The starting design is an 86-residue minibinder that lies against its target, a type III secretion system chaperone, through three of its helices.

Target sequence: MNIPSHPLIADYAARLGVSDGVRADGRLTVLVDDKYRVHLQGARNGWLAISARLCTLPPDGLARERFLSEIGRQAAGMLSRHASACVVDPDEDALWLQQMVRPDADTGDVEEAVGRFANALSFWTGTARRAA

Starting binder sequence: GPDFDIAEDLAEDYEITEEDKEEILRRFPDKFEQAKEEFEREYGEELRAEGPELYEEELDRFLLRLIVHLYLLFINDEKWRRRRRR

The two are predicted to dock like this:
């Protein structure tokens, strides 16, 4: 079942010259800073989700609890600095970074959000490595 | 800022209940104290100059962001696992 294409994804892809990269399900993956695979996809109620995989979670149990507690501690100290949040994906045992963009955003807002997301991704990749 | 303003909408979209919020507040008091300290450091002088009502409103929005973060780390996964086929 395809998720309807979000209009900002098409506009953003066109601005970047990568319109052919928009998938049939409406998702777009871009390479940011020549290393981060950043995904854009439509979400409920017209929101746009920007996401990237951070790492595999530690094994279930005490190691995972300690890891997630440290991620939570860092999140509490970084709320003013980044709009993104770390999200657990239980199907893949993975930690993801996600940022939501309001439905009334324009393409410039999306470009800014992706740039800020890449900065947050750099921070959270290092933080997740150290917490593991 | 704009990021504070979206926390209510995200909480609704993730179906974060009042019970979830109460559980998070009970479970992670140290993280909420840390966030209050960050809020005070980053915004306290500025917001207090505009008025105590604005300070409390913005603090509440800031702390709701933390609730969303902790939900996504600890509660959403637990709810998801209960709904999964295994």
């Amino acid at each position: 079942m395809n998720i309807p294409s979000h209009p900002l994804i098409a506009d953003y892809a066109a601005r970047l010259g990568v319109s052919d990269g928009v998938r049939a399900d409406g998702r777009l993956t871009v390479l940011v800073d020549d290393k981060y695979r950043v995904h854009l996809q439509g979400a409920r109620n017209g929101w746009l989700a920007i996401s990237a995989r951070l790492c595999t979670l530690p094994p279930d149990g005490l190691a995972r609890e300690r890891f997630l507690s440290e991620i939570g501690r860092q999140a509490a100290g970084m709320l003013s600095r980044h709009a993104s949040a770390c999200v657990v994906d239980p199907d893949e045992d993975a930690l993801w970074l996600q940022q939501m963009v309001r439905p009334d955003a324009d393409t410039g807002d999306v470009e800014e959000a992706v740039g800020r997301f890449a900065n947050a991704l750099s921070f959270w990749t290092g933080t997740a490595r150290r917490a593991a | 800022g704009p990021d504070f303003d979206i926390a209510e909408d995200l909480a609704e979209d993730y179906e974060i209940t009042e019970e979830d919020k109460e559980e998070i507040l009970r479970r992670f008091p140290d993280k909420f104290e840390q966030a209050k300290e960050e809020f005070e450091r980053e915004y306290g002088e500025e917001l207090r100059a505009e008025g105590p009502e604005l300070y409390e409103e913005e603090l509440d929005r800031f702390l709701l962001r933390l609730i969303v973060h902790l939900y996504l780390l600890f509660i959403n996964d637990e709810k998801w696992r209960r709904r999964r086929r295994r």

Binder helix 1 covers the target strands bearing R44, W47 and M100, while helix 3 follows a target helix from G72 to S80. Binder helix 4 rests on that same target helix and on the strand from A85 to V88.

All structures and outcomes described here come from computational prediction and assessment of the interface, not from measurement. Each mutant is built on and compared with the template, meaning the best design so far. Mutations always refer to the binder.

## D5N and Q34A

With D5N and Q34A, the modelled interaction gets weaker. In the template, binder D5 only grazes target R102, whereas binder Q34 rests on target A76 and hydrogen-bonds to the backbone of R73. An alanine side chain cannot make that bond, but the mutant has no reliable predicted placement, so the cause remains uncertain.

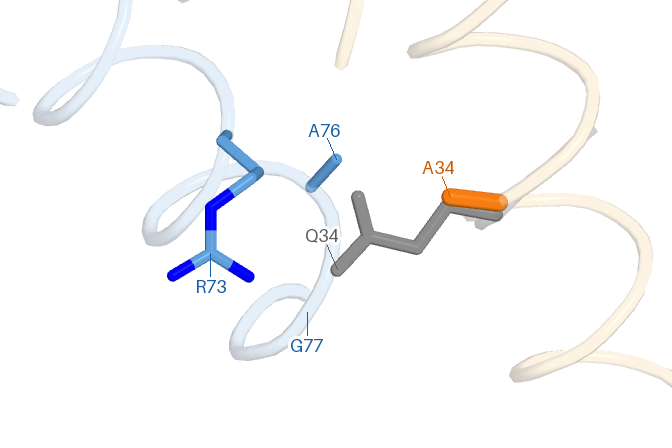
Q34A beside target R73, A76 and G77, with the old side chain in gray, the new one in orange and target residues in blue. Only one of the repeated predictions is pictured each time, with dashes for its possible hydrogen bonds; the description keeps to bonds found in a majority of the models.

## L73Y and D77M

The pair L73Y and D77M is strongly disfavored by the calculation. Binder L73 normally fits against target I71 and C86, and binder D77 against target V88 and P90. Tyrosine may be too bulky for the leucine's site, although the mutant cannot be positioned with confidence and either mutation could be responsible.

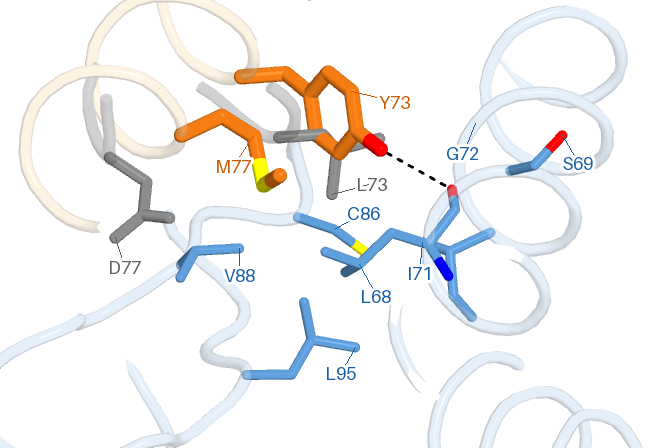
L73Y and D77M among target L68, I71, C86 and V88.

## D13Y

D13Y greatly improves the modelled interface and gives a new template. The aspartate forms a salt bridge with target R44. Tyrosine trades this for a backbone hydrogen bond to R44 and extends its packing to target W47 and M100, while binder L10 also gains contact with W47. A broad ring apparently suits this largely nonpolar patch better than a small charged group.

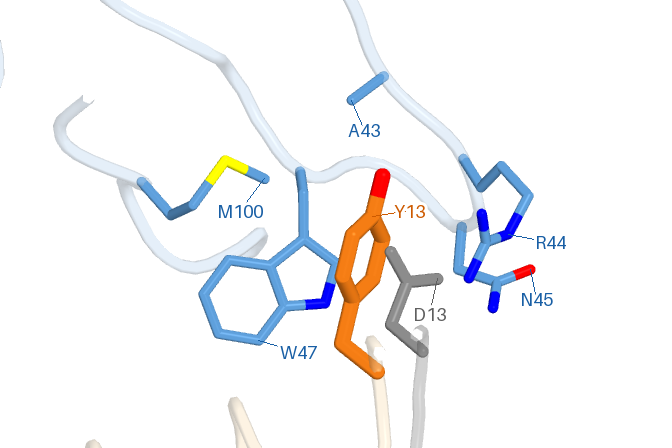
D13Y with target R44, W47 and M100.

## D5S and D77Y

Together, D5S and D77Y are predicted to stabilize the complex, and both enter the template. Binder S5 hydrogen-bonds to target R102, where aspartate had no lasting contact. Binder Y77 keeps the packing on target V88 and P90, extends it to L68 and R64, and hydrogen-bonds to R64. Either gain may help offset the hydrogen bonds lost by binder K31 and L72.

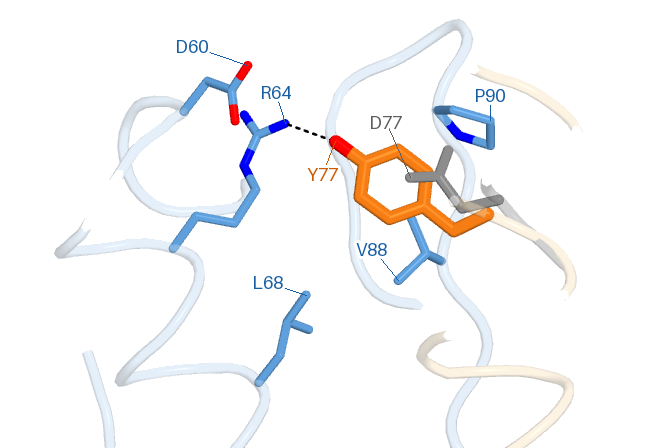
D77Y with target R64, L68, V88 and P90.

## K31R and L72A

The modelled interface deteriorates with K31R and L72A. Binder R31 adds hydrogen bonds to target S69 and reaches A76, but binder A72 only brushes target V87, which leucine covered. Binder Q34 also loses its hydrogen bond. These losses plausibly outweigh what arginine adds.

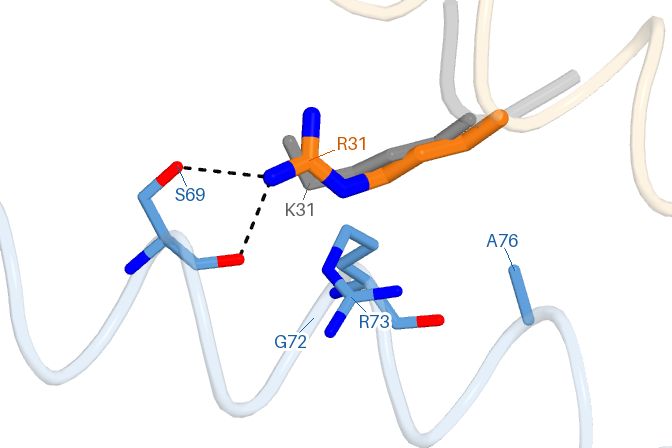
K31R near target S69, G72, R73 and A76.

## P2Y and L72Y

Combining P2Y with L72Y weakens the modelled interaction. Binder position 2, previously unengaged, now lies against target S80 and R81 and hydrogen-bonds to the latter's backbone. Binder Y72 meets target V87, as leucine did. The contacts do not explain the decline.

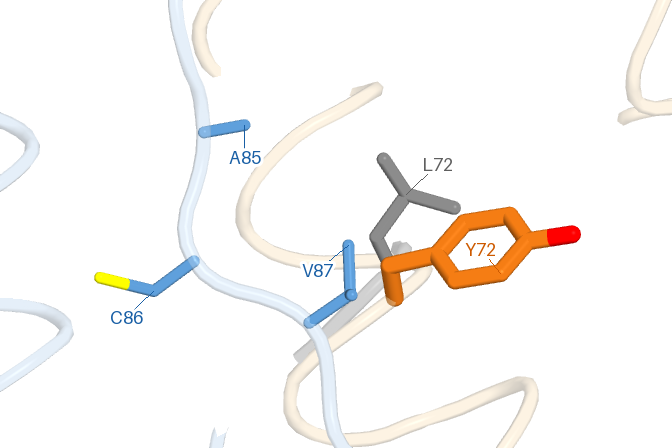
L72Y beside target A85, C86 and V87.

## D3E and L10S

D3E and L10S are predicted to destabilize the complex. Binder position 3 exchanges a salt bridge with target R102 for a backbone hydrogen bond to R116. Binder S10 still touches target M100 but loses W47, as do binder I6 and D9. Serine may be too small and polar to hold helix 1 on this surface, though its effect is not isolated.

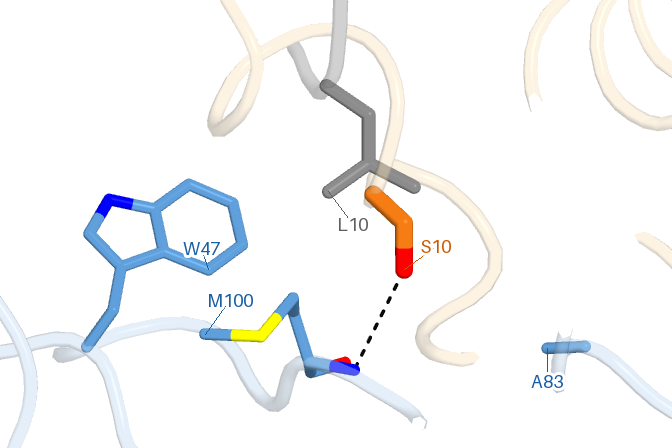
L10S with target W47, A83 and M100.

## R65K

R65K leaves the modelled interaction essentially unchanged, and the template keeps arginine. Both side chains lie on target L79 and hydrogen-bond to the backbone of L79 and H82. A long chain ending in a hydrogen-bond donor evidently serves in either form.

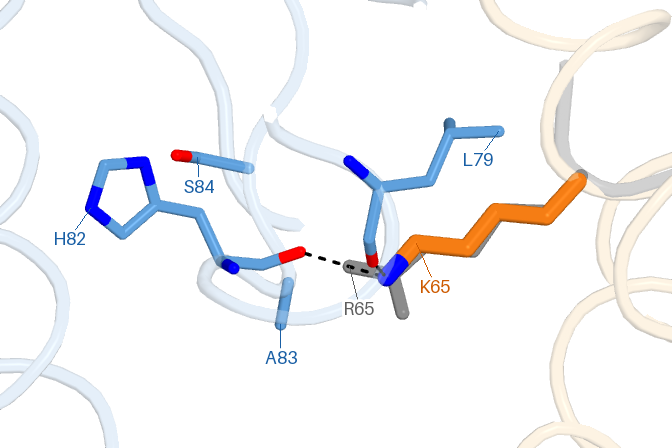
R65K near target L79, H82, A83 and S84.

## Y43F

The calculation is indifferent to Y43F, which is not retained. Either ring rests on target S80, suggesting that the tyrosine hydroxyl contributes little.

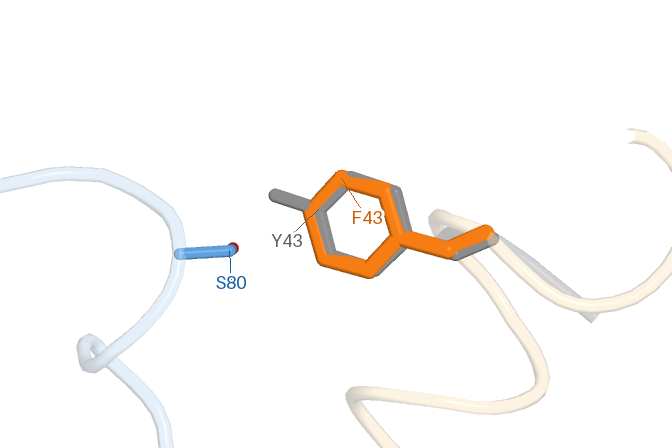
Y43F beside target S80.

## E38D and R65M

With E38D and R65M, predicted stability holds about level and the template stands. The shorter binder D38 gives up glutamate's hydrogen bonds to target S80. Binder M65 stays on target L79 but cannot bond to the backbone as arginine does. These polar links appear dispensable, unless the two mutations offset each other.

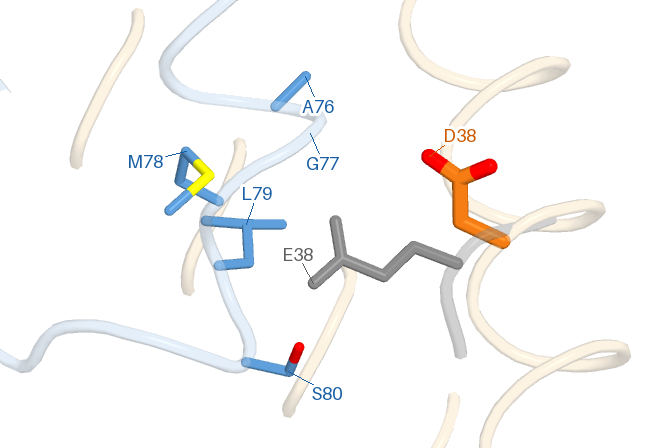
E38D along the target stretch from A76 to S80.

## F62Y and R65K

F62Y with R65K makes little difference to the modelled interface, and neither is kept. Binder Y62 holds on to target L79 but loses S80, while lysine again reproduces arginine's contacts. Since R65K alone is neutral, the added hydroxyl seems tolerated too.

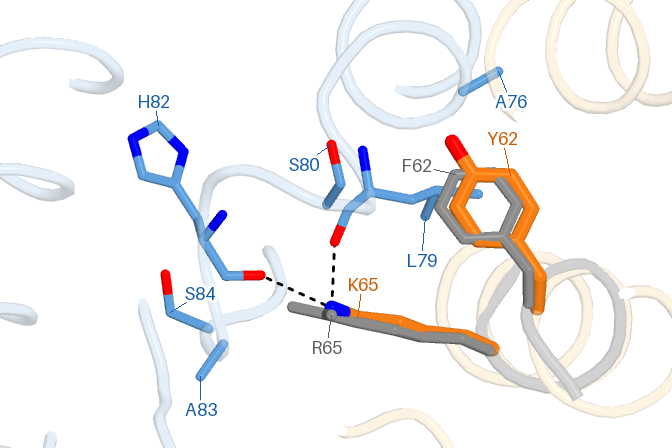
F62Y and R65K with target L79, S80 and H82.

## F62S and L73H

Under F62S and L73H, the modelled interface deteriorates sharply. Binder S62 retains target L79 but not S80. Binder H73 stays against target L68 and I71 and hydrogen-bonds to the backbone of L68 and C86, but no longer packs against C86. Burying polar groups costs them their bonds to water, which may explain the result, although either mutation could dominate.

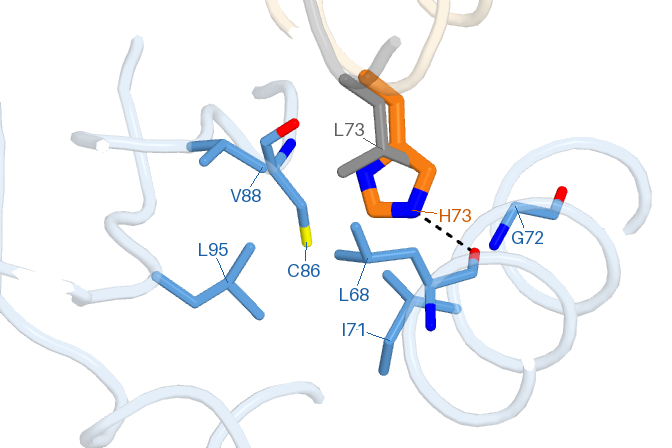
L73H among target L68, I71, C86 and V88.

## Q34M and E42L

Q34M and E42L are neither favored nor disfavored by the calculation, so the template is unchanged. Binder M34 lies against target R73, replacing glutamine's hydrogen bond there and its contact with target A76. Binder position 42 only skims target S80 with either side chain.

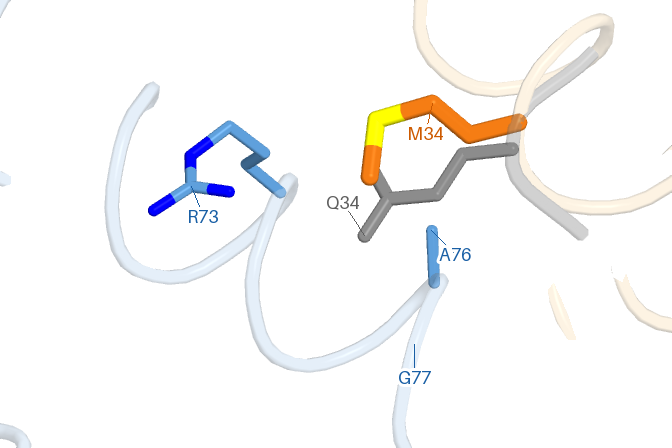
Q34M with target R73, A76 and G77.

## E38N and L66F

The modelled interaction is about as strong with E38N and L66F, and neither is carried forward. Binder N38 hydrogen-bonds to the backbone of target A76 instead of to S80. Binder F66 adds target A75 to leucine's contacts with A76 and L79, so there appears to be room for a ring, without clear benefit.

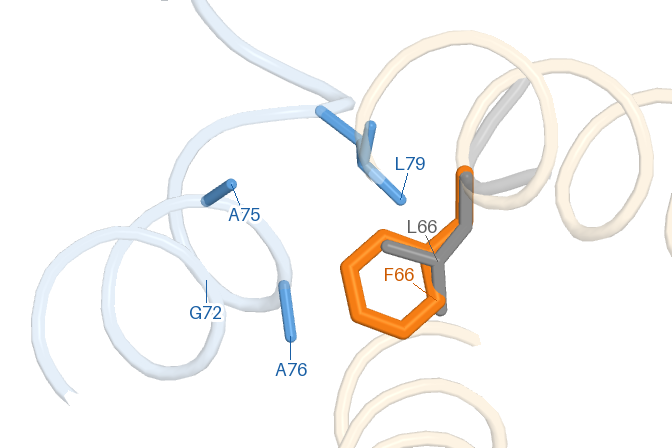
L66F near target G72, A75, A76 and L79.

## L10D and Y43F

The calculation disfavors L10D with Y43F. Binder D10 hydrogen-bonds to the backbone of target M100 but abandons leucine's packing on W47 and M100, and binder I6 loses target W47 and R102. Binder F43 still rests on target S80. Because Y43F alone is neutral, the likely cause is a charge placed on a nonpolar patch.

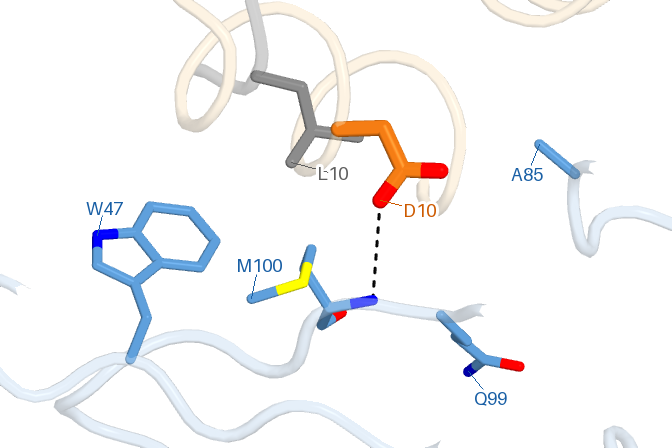
L10D with target W47, A85, Q99 and M100.

## Q34I and N76R

With Q34I and N76R, the modelled interaction gets stronger, and both join the template. Binder I34 gives up glutamine's hydrogen bond and sits against target R73 and A76. Binder R76 lightly touches target V87 and V88, where asparagine made no lasting contact, and binder K31 gains a hydrogen bond to target S69. Closer seating of helix 3 may contribute, but the two mutations cannot be separated.

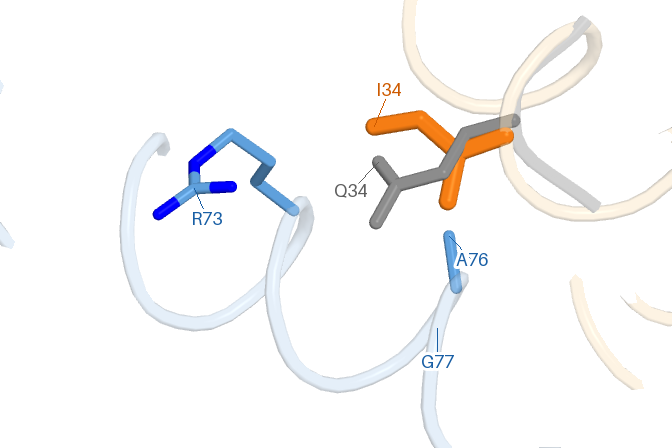
Q34I beside target R73, A76 and G77.

## R76M

R76M has no appreciable effect on predicted stability, and arginine stays. Methionine also just grazes target V87, which suggests that a positive charge is not essential here. The salt bridge from binder R84 to target D91 disappears without evident cost.

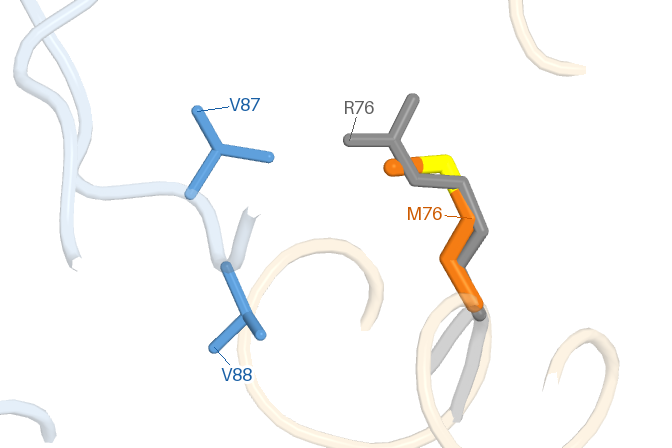
R76M near target V87 and V88.

## What the predictions favor

The best design carries D5S, D13Y, Q34I, N76R and D77Y. Its interface is confidently predicted, and its modelled interaction is far stronger than that of the starting design.

Final binder sequence: GPDFSIAEDLAEYYEITEEDKEEILRRFPDKFEIAKEEFEREYGEELRAEGPELYEEELDRFLLRLIVHLYLLFIRYEKWRRRRRR

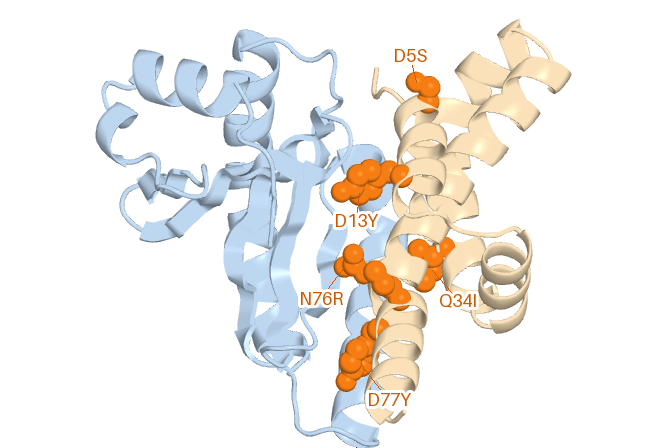
The final complex, with the target in pale blue, the binder in pale orange and side chains that differ from the start as orange spheres.

On binder helix 1, the predictions favor nonpolar cover for target W47 and M100: leucine at position 10, and a tyrosine at 13 that also lies against target R44. That tyrosine is the only gain traced to a single mutation. On helix 4, they favor leucines at 72 and 73, facing target V87, I71 and C86, and a tyrosine at 77 that combines packing with a hydrogen bond to target R64. Serine at binder position 5 and isoleucine at 34 also accompany gains, though all these latter preferences rest on paired mutations.

The calculation disfavors mutants with small polar or charged residues at binder position 10, alanine or tyrosine at 72, and especially tyrosine or histidine at 73. It tolerates the substitutions tried at 38, 42, 43, 65 and 66. Overall, well-fitted packing appears to matter more on this target than additional hydrogen bonds.